Mutating a minibinder against Streptomyces coelicolor SCO5314

The target was SCO5314, an uncharacterized protein from Streptomyces coelicolor, or possibly one domain of it: MHHTLIVARMAPGAAPDIAKVFAESDSGELPHLVGVNRRSLFEFGDGVYLHLIESDEDPAPTIGRLTGHPEFRQVSERLEPYVSAYDPATWRGPKDAMARCFYRWERTPAG

The starting design was an 82-residue minibinder: SEEDAERLKRVYSELFDEAEEIISEEGGDIDEDEYARAMARLIREAKRLLREYGFTDPDEIEQLAIRLAPNAFFLYFLFNYQ

In silico complex, binder last:
Amino acid sequence: MHHTLIVARMAPGAAPDIAKVFAESDSGELPHLVGVNRRSLFEFGDGVYLHLIESDEDPAPTIGRLTGHPEFRQVSERLEPYVSAYDPATWRGPKDAMARCFYRWERTPAG
Amino acid sequence: SEEDAERLKRVYSELFDEAEEIISEEGGDIDEDEYARAMARLIREAKRLLREYGFTDPDEIEQLAIRLAPNAFFLYFLFNYQ
Repeated sequence: MHHTLIVARMAPGAAPDIAKVFAESDSGELPHLVGVNRRSLFEFGDGVYLHLIESDEDPAPTIGRLTGHPEFRQVSERLEPYVSAYDPATWRGPKDAMARCFYRWERTPAG
Repeated sequence: SEEDAERLKRVYSELFDEAEEIISEEGGDIDEDEYARAMARLIREAKRLLREYGFTDPDEIEQLAIRLAPNAFFLYFLFNYQ
């Protein structure tokens, strides 16, 4: 299971609007094409947006093959009023939006 | 306003196309120095587009450009670089 945690800014009061964008997109083909098993969106404090993607594999190669897919473009355009880089002045690439995992523990499944 | 929101949507759409073109010109792999140059270029393009779509207040144009240009790259990379 691959975990991707994206950290960004969100507009005040935008949680229902952002949820609607992903609810509509997630009802289509996009999560199946990318291989997303679970998407969780969190708001923290004063406009911090946290986006957890759980997938079987790193989603980046599959997303790259889907460049130009209309649903990707629509999600980006619909999110623009609500979601932005955490610190636009210092953002220098995608890794600046990703939380670094520095510890993981998993309980062994009982079955 | 609703008219302003529609204008911003169109500006952003063109800016997203420009961000994609810049990244394609760099071979898809952009280092930090290339990113800084691309960002400056995209901010200039955002200001030009904002004026083209009828925004006139220089302070408003500046504030919108520094939001829209980084967002075009951020959302492009979110969907394409990982």

On the target, the site took in the helical stretch from F72 to E80, further helical residues such as A60, I63 and P94, strand residues T4, I6 and A8, and loops carrying V83 to A85, W91, R92 and M98. All the structures and outcomes here were predicted, with no affinity measurements behind them. Each mutant was made from the best binder so far, the working design, and compared with it. Residues belong to the binder unless I assign them to the target.

Let's begin with Y12F in helix 1 and Y35F in helix 2. The starting design could not be placed reliably on the target, so neither tyrosine had known partners. Predicted affinity rose, and this became the working design. F12 lay against target E77 and E80, and F35 against target W91 and R92. Rings without hydroxyls may have been easier to bury against the carbon portions of those side chains, though neither mutation was tested alone.

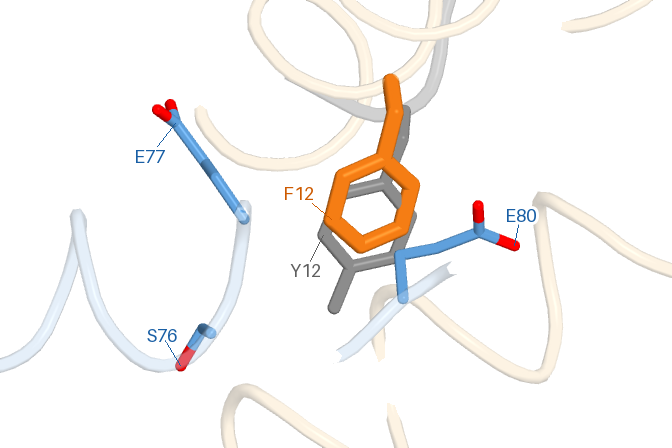
Y12F, with the old side chain in gray, the new one in orange, and target S76, E77 and E80 in blue. In every panel, a dashed line is a polar contact in that particular model; some don't hold up in repeat predictions, and the text doesn't count them.

Next, F73M replaced a helix 3 ring that rested on target W91. Predicted affinity hardly moved, and F73 stayed. Methionine reached the same tryptophan, suggesting that either hydrophobic side chain could cover it.

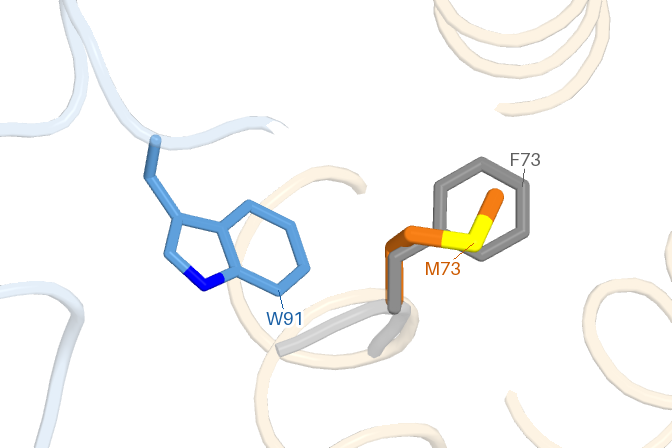
F73M beside target W91.

A36D put an acid in helix 2, where alanine had no lasting contact with the target. The predicted effect was slightly positive, and the mutation was kept. The aspartate formed a salt bridge with target R92, and that pairing of opposite charges probably supplied the gain.

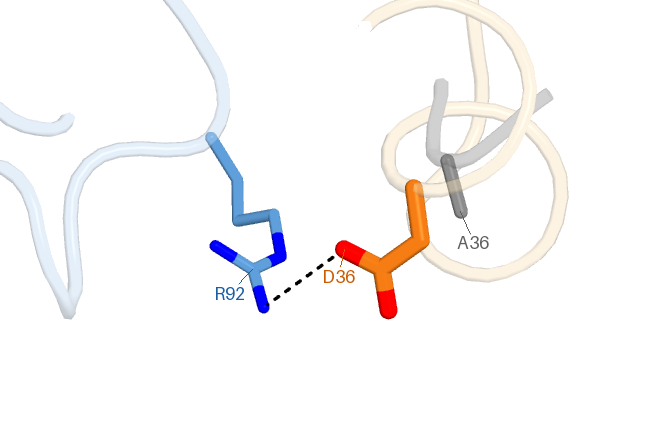
A36D beside target R92.

Then came F16Y, E32D and R41H together. F16, in helix 1, leaned on target R73 and S76, while the two helix 2 residues had no regular partners. The calculation slightly favored this mutant, and all three mutations were carried forward. Y16 kept the packing and added a hydrogen bond to target S76, D32 made a salt bridge with target R92, and H41 stayed out of contact. Either new polar interaction could have helped.

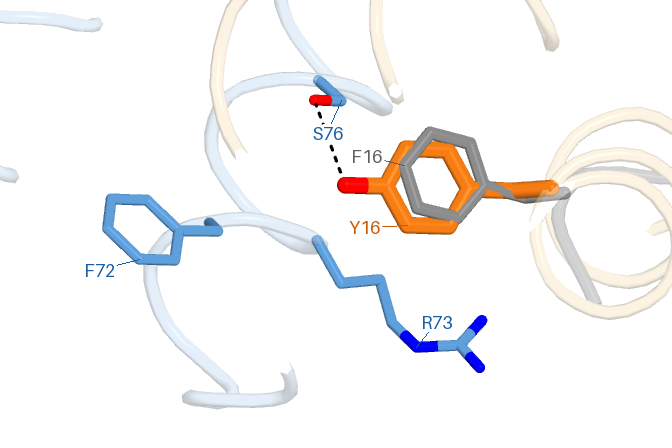
F16Y with target F72, R73 and S76.

D36M and N80M replaced an aspartate paired with target R92 and a helix 3 asparagine touching target F72. Predicted affinity fell, so both were dropped. M36 made no sustained contact, and M80 only grazed target A60, I63 and T67. The lost salt bridge was a plausible cost, although position 80 may have contributed.

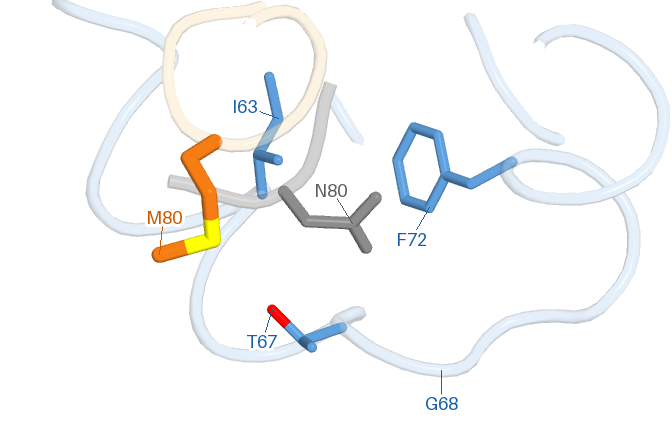
N80M with target I63, T67, G68 and F72.

Y16M and D32E changed the tyrosine on target R73 and S76 and the aspartate bridging to target R92. This mutant was inferior by the score and was set aside. M16 kept the packing without the hydrogen bond, and E32 scarcely met target R92. Weakening either polar contact might have accounted for the decline.

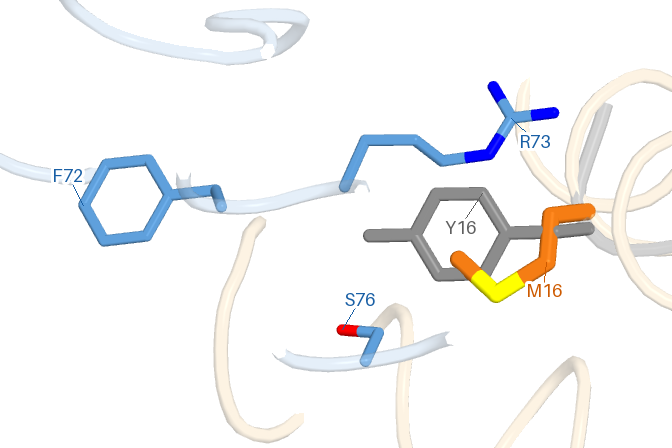
Y16M with target F72, R73 and S76.

At the binder's C-terminus, Q82L replaced a glutamine lying against target A60, I63 and M98. The calculation had no real preference, and Q82 remained. Leucine held those contacts and added target P59, while elsewhere the D32 salt bridge disappeared. This largely nonpolar patch apparently accepted leucine without rewarding it.

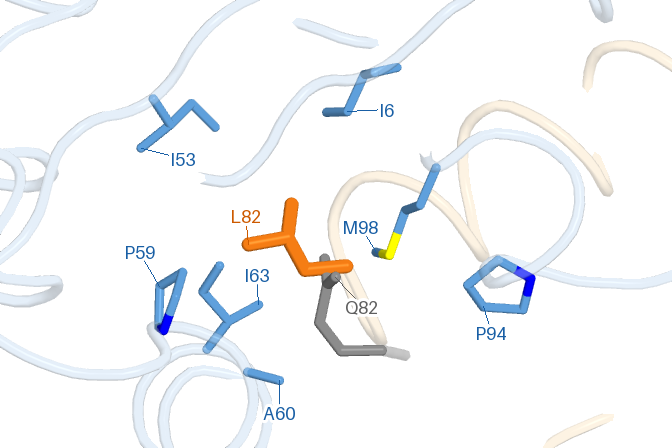
Q82L among target I6, I53, P59, A60, I63, P94 and M98.

I30L altered a loop residue with no consistent target partner. The predicted effect was neutral, leaving the working design unchanged. Leucine also stayed off the target, as one might expect of so conservative a swap away from the interface.

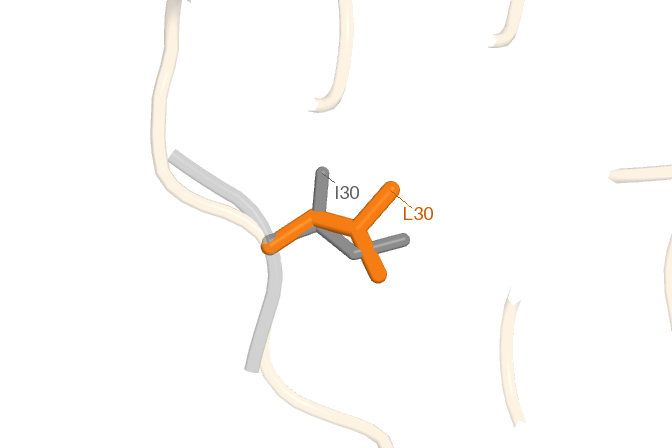
I30L, with no target residue near enough to draw.

D17E and R67H involved two salt bridges, from helix 1 to target R73 and from helix 3 to target E80, respectively. The pair was disfavored by the calculation and discarded. E17 preserved its bridge, but H67 offered target E80 only a hydrogen bond. Histidine, shorter than arginine and mostly uncharged, was the likelier cause, though it was not isolated.

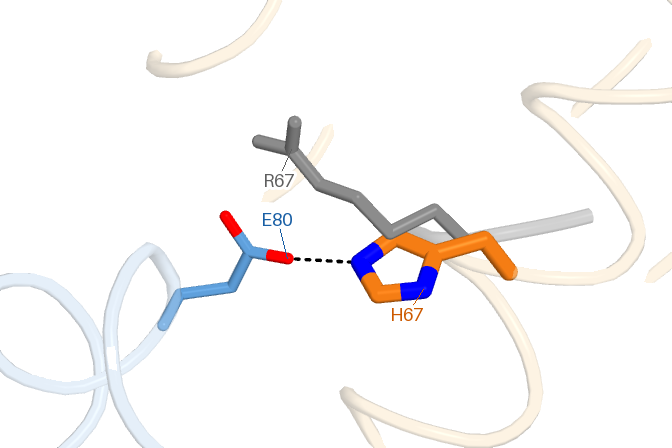
R67H beside target E80.

Now consider N71L, N80L and Q82F. N71, in helix 3, hydrogen-bonded to both the side chain and backbone of target E80. N80 touched target F72, and Q82 sat on target A60, I63 and M98. Predicted affinity fell sharply, and none was retained. L71 lay against target E80 and S84 without those bonds, L80 met target I63, and F82 landed on a different patch, target F22, L30, R39 and F72. Both the lost hydrogen bonds and the relocated tail could have mattered.

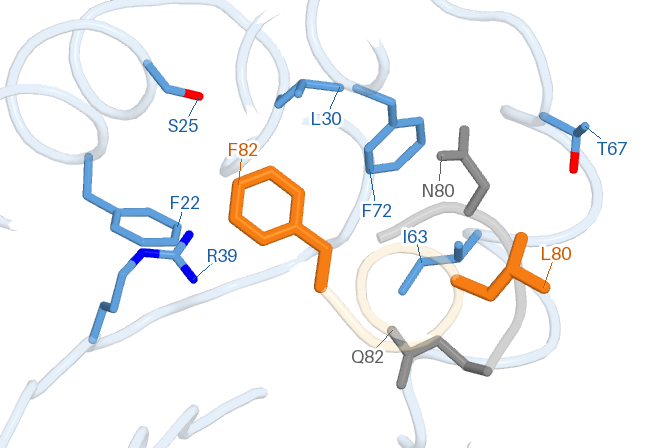
Q82F and N80L, with the old binder laid onto the new pose, near target F22, L30, R39, I63 and F72.

Q63R added a positive charge at a helix 3 position that did not regularly engage the target. Predicted affinity was about the same, so Q63 stayed. The arginine found no partner either, which probably explained the indifference.

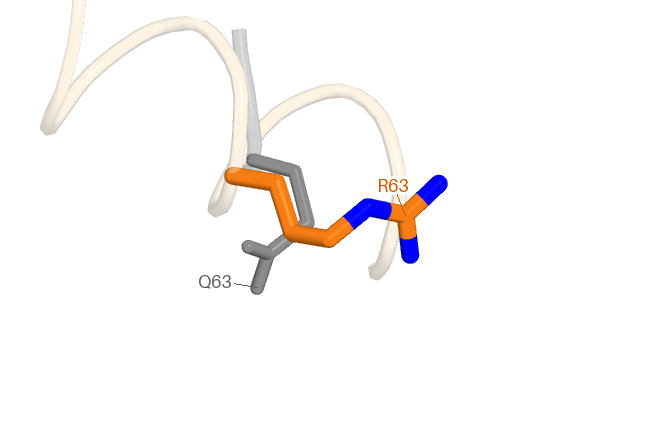
Q63R, with no target residue within drawing range.

Another mutant combined S13E, E20Y and N80Y. In helix 1, S13 hydrogen-bonded to target R73 and E77, and E20 brushed target T67 and G68; N80 rested on target F72. The predicted effect was strongly negative, and the mutant was dropped. It had no dependable binding orientation, so there were no new contacts to read. An acid beside target E77 may have been repelled, but either bulky tyrosine could also have interfered.

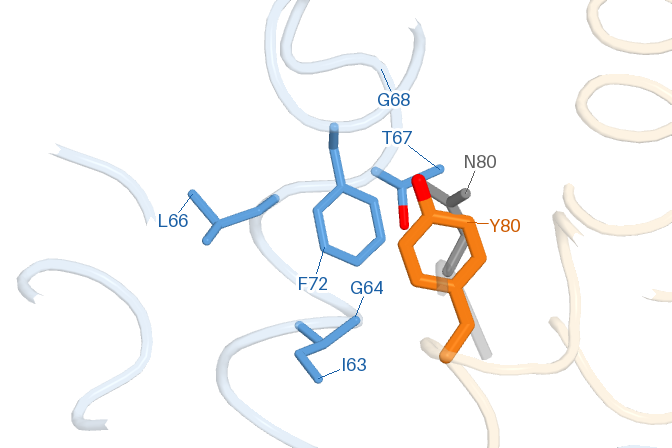
N80Y with target I63, G64, L66, T67, G68 and F72.

K9A trimmed a helix 1 lysine lying against target E77, and Q82L again replaced the glutamine on target A60, I63 and M98. Predicted affinity was lower, and the working design stood. A9 lost touch with the target, while L82 settled on target I6, P94 and M98. Because Q82L alone had been neutral, suspicion fell on K9A, perhaps through removal of a positive charge near an acid. Lost packing seemed insufficient, since that K9 contact had also vanished in the Q63R mutant at no cost.

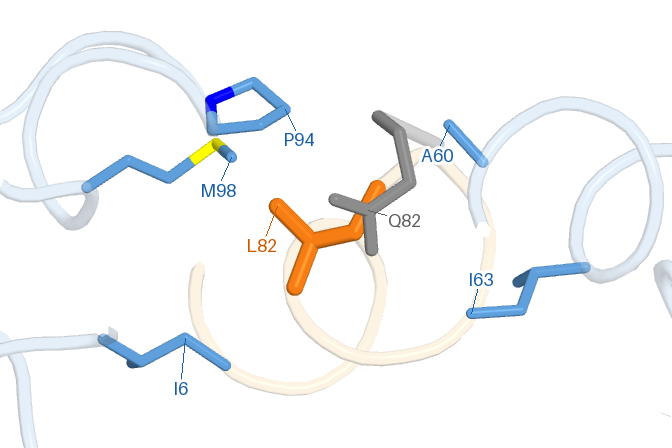
Q82L with target I6, A60, I63, P94 and M98.

L68N and F74Y both made helix 3 more polar. L68 had contacted target E80, and F74 had nestled among target A8, S84, A85 and W91. The calculation heavily disfavored this mutant, which was not kept. No trustworthy complex emerged. Burying polar groups where hydrocarbon had been may have been costly, but I cannot say which mutation mattered more.

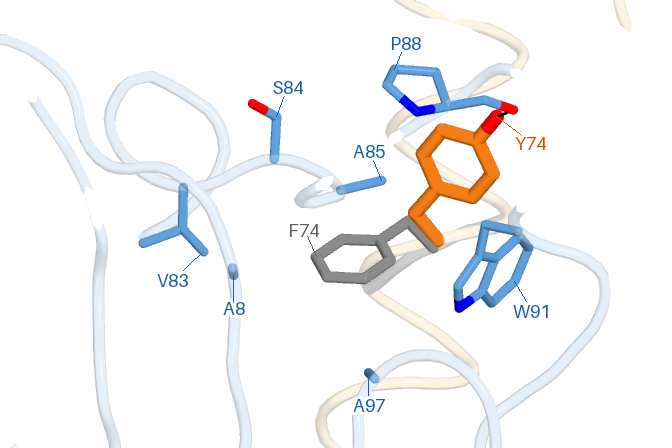
F74Y with target A8, V83, S84, A85, P88, W91 and A97.

F74W and Q82F enlarged the ring among target A8, S84, A85 and W91 and the terminal residue on target A60, I63 and M98. Predicted affinity was higher, and both entered the working design. Each kept its predecessor's partners, with W74 adding target V83 and F82 adding target T4, I6 and P59. Nearby, F77 reached target G93 and L78 reached target P94. The larger aromatics probably filled these patches more completely, although the credit could not be divided. Notice that F82 had settled elsewhere when accompanied by N71L and N80L, so its placement depended on context.

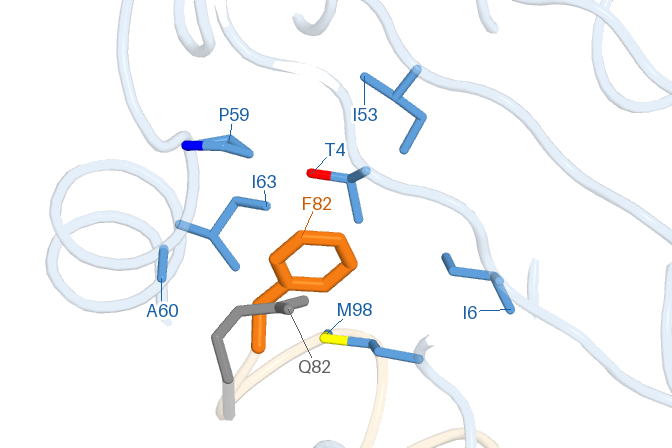
Q82F among target T4, I6, I53, P59, A60, I63 and M98.

S13E was then paired with Y81I. The serine still bonded to target R73 and E77, while Y81, in the tail, only skimmed target T67 and P94. By the score this mutant was far inferior, and it was rejected. E13 kept a backbone hydrogen bond to target R73 but lost the side-chain bonds and brought its charge close to target E77. I81 remained marginal. Repulsion between the acids would fit both mutants containing S13E, though neither tested it alone.

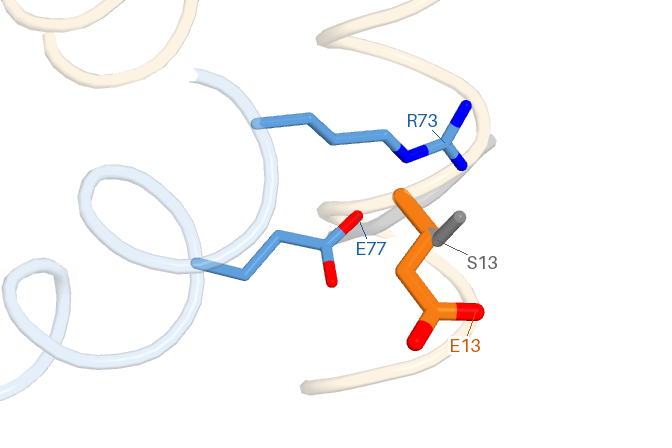
S13E with target R73 and E77.

K9A returned alongside W74F. By now K9 made only glancing contact with target E77, whereas W74 covered target A8, V83, S84, A85 and W91. Predicted affinity fell steeply, and neither was adopted. The binder shifted on the target: F74 exchanged target V83 and A85 for target I6 and A97, and N71 lost its hold on target E80. The smaller ring may have seated helix 3 differently, with the missing lysine possibly adding to the loss.

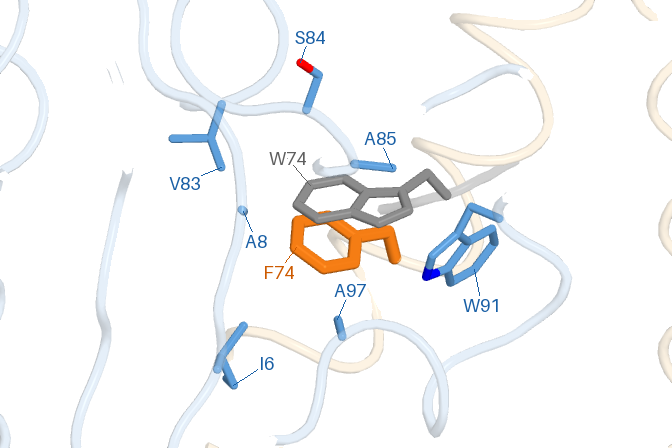
W74F with target I6, A8, V83, S84, A85, W91 and A97.

Y16F removed just the hydroxyl from the ring on target R73 and S76. The predicted effect was large and negative, so tyrosine stayed. Phenylalanine touched the same residues, while F12, F77 and L78 lost contacts with target S76, G93 and P94, respectively. The local contacts did not explain so large a drop, because Y16's earlier hydrogen bond was already absent from the working design.

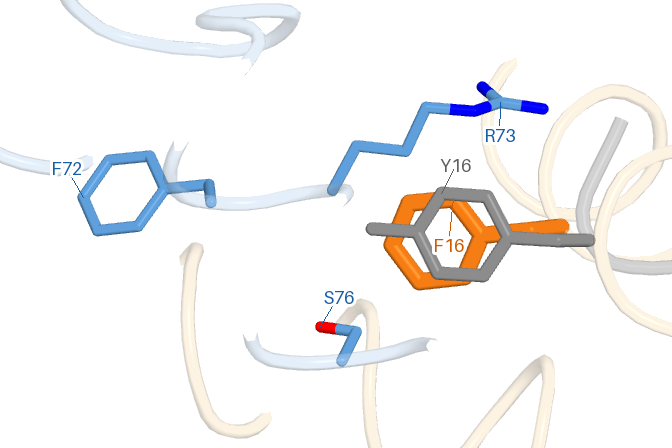
Y16F with target F72, R73 and S76.

F73M, W74F and F82L reduced three aromatics: F73 on target W91, W74 between target A8 and the loop residues V83 to A85 and W91, and F82 on the patch around target I6 and I63. Predicted affinity came out lower, and the working design was retained. M73 still met target W91, but F74 lacked target A8 and V83, and L82 kept only target I6 and M98. Since F73M had been neutral earlier, thinner packing at 74 or 82 was the likelier explanation.

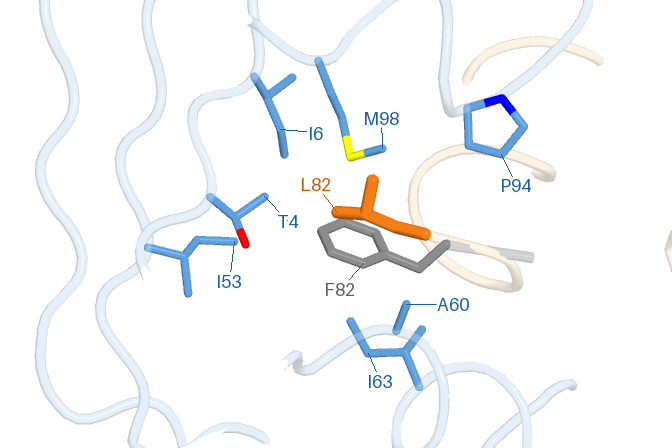
F82L with target T4, I6, I53, A60, I63, P94 and M98.

The best design overall therefore carried Y12F, F16Y, E32D, Y35F, A36D, R41H, F74W and Q82F. Its predicted affinity was far higher than the starting design's, and its interface was modelled with moderate confidence.

Its sequence was: SEEDAERLKRVFSELYDEAEEIISEEGGDIDDDEFDRAMAHLIREAKRLLREYGFTDPDEIEQLAIRLAPNAFWLYFLFNYF

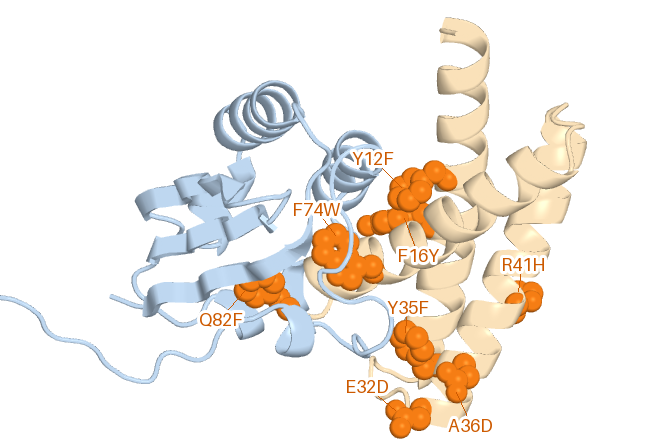
The final complex, with the target in pale blue, the binder in pale orange, and side chains that differ from the start as orange spheres.

So what did this target want from a binder? The predictions favored large aromatics at two patches, introduced together: W74 against target A8, V83 to A85 and W91, and F82 against target T4, I6, P59, A60, I63 and M98. They also favored F12 along target S76, E77 and E80, together with F35 on target W91 and R92, and specifically tyrosine at 16, over target R73 and S76. Position 73 accepted phenylalanine or methionine. L75, F77, L78 and F79 supplied further hydrophobic contact but were never varied.

Around that packing, the predictions favored complementary polar groups: aspartate at 36, and less certainly at 32, for target R92, an acid at 17 for target R73, serine at 13 for target R73 and E77, and R67 and N71 for target E80. They argued against removing the Y16 hydroxyl. On the less direct evidence of combined mutations, they also argued against an acid at 13, losing K9, shrinking 74 and 82, pairing N68 with Y74, and replacing N71 or N80 with larger, more hydrophobic residues. The substitutions at 30 and 63, away from the target, made little predicted difference.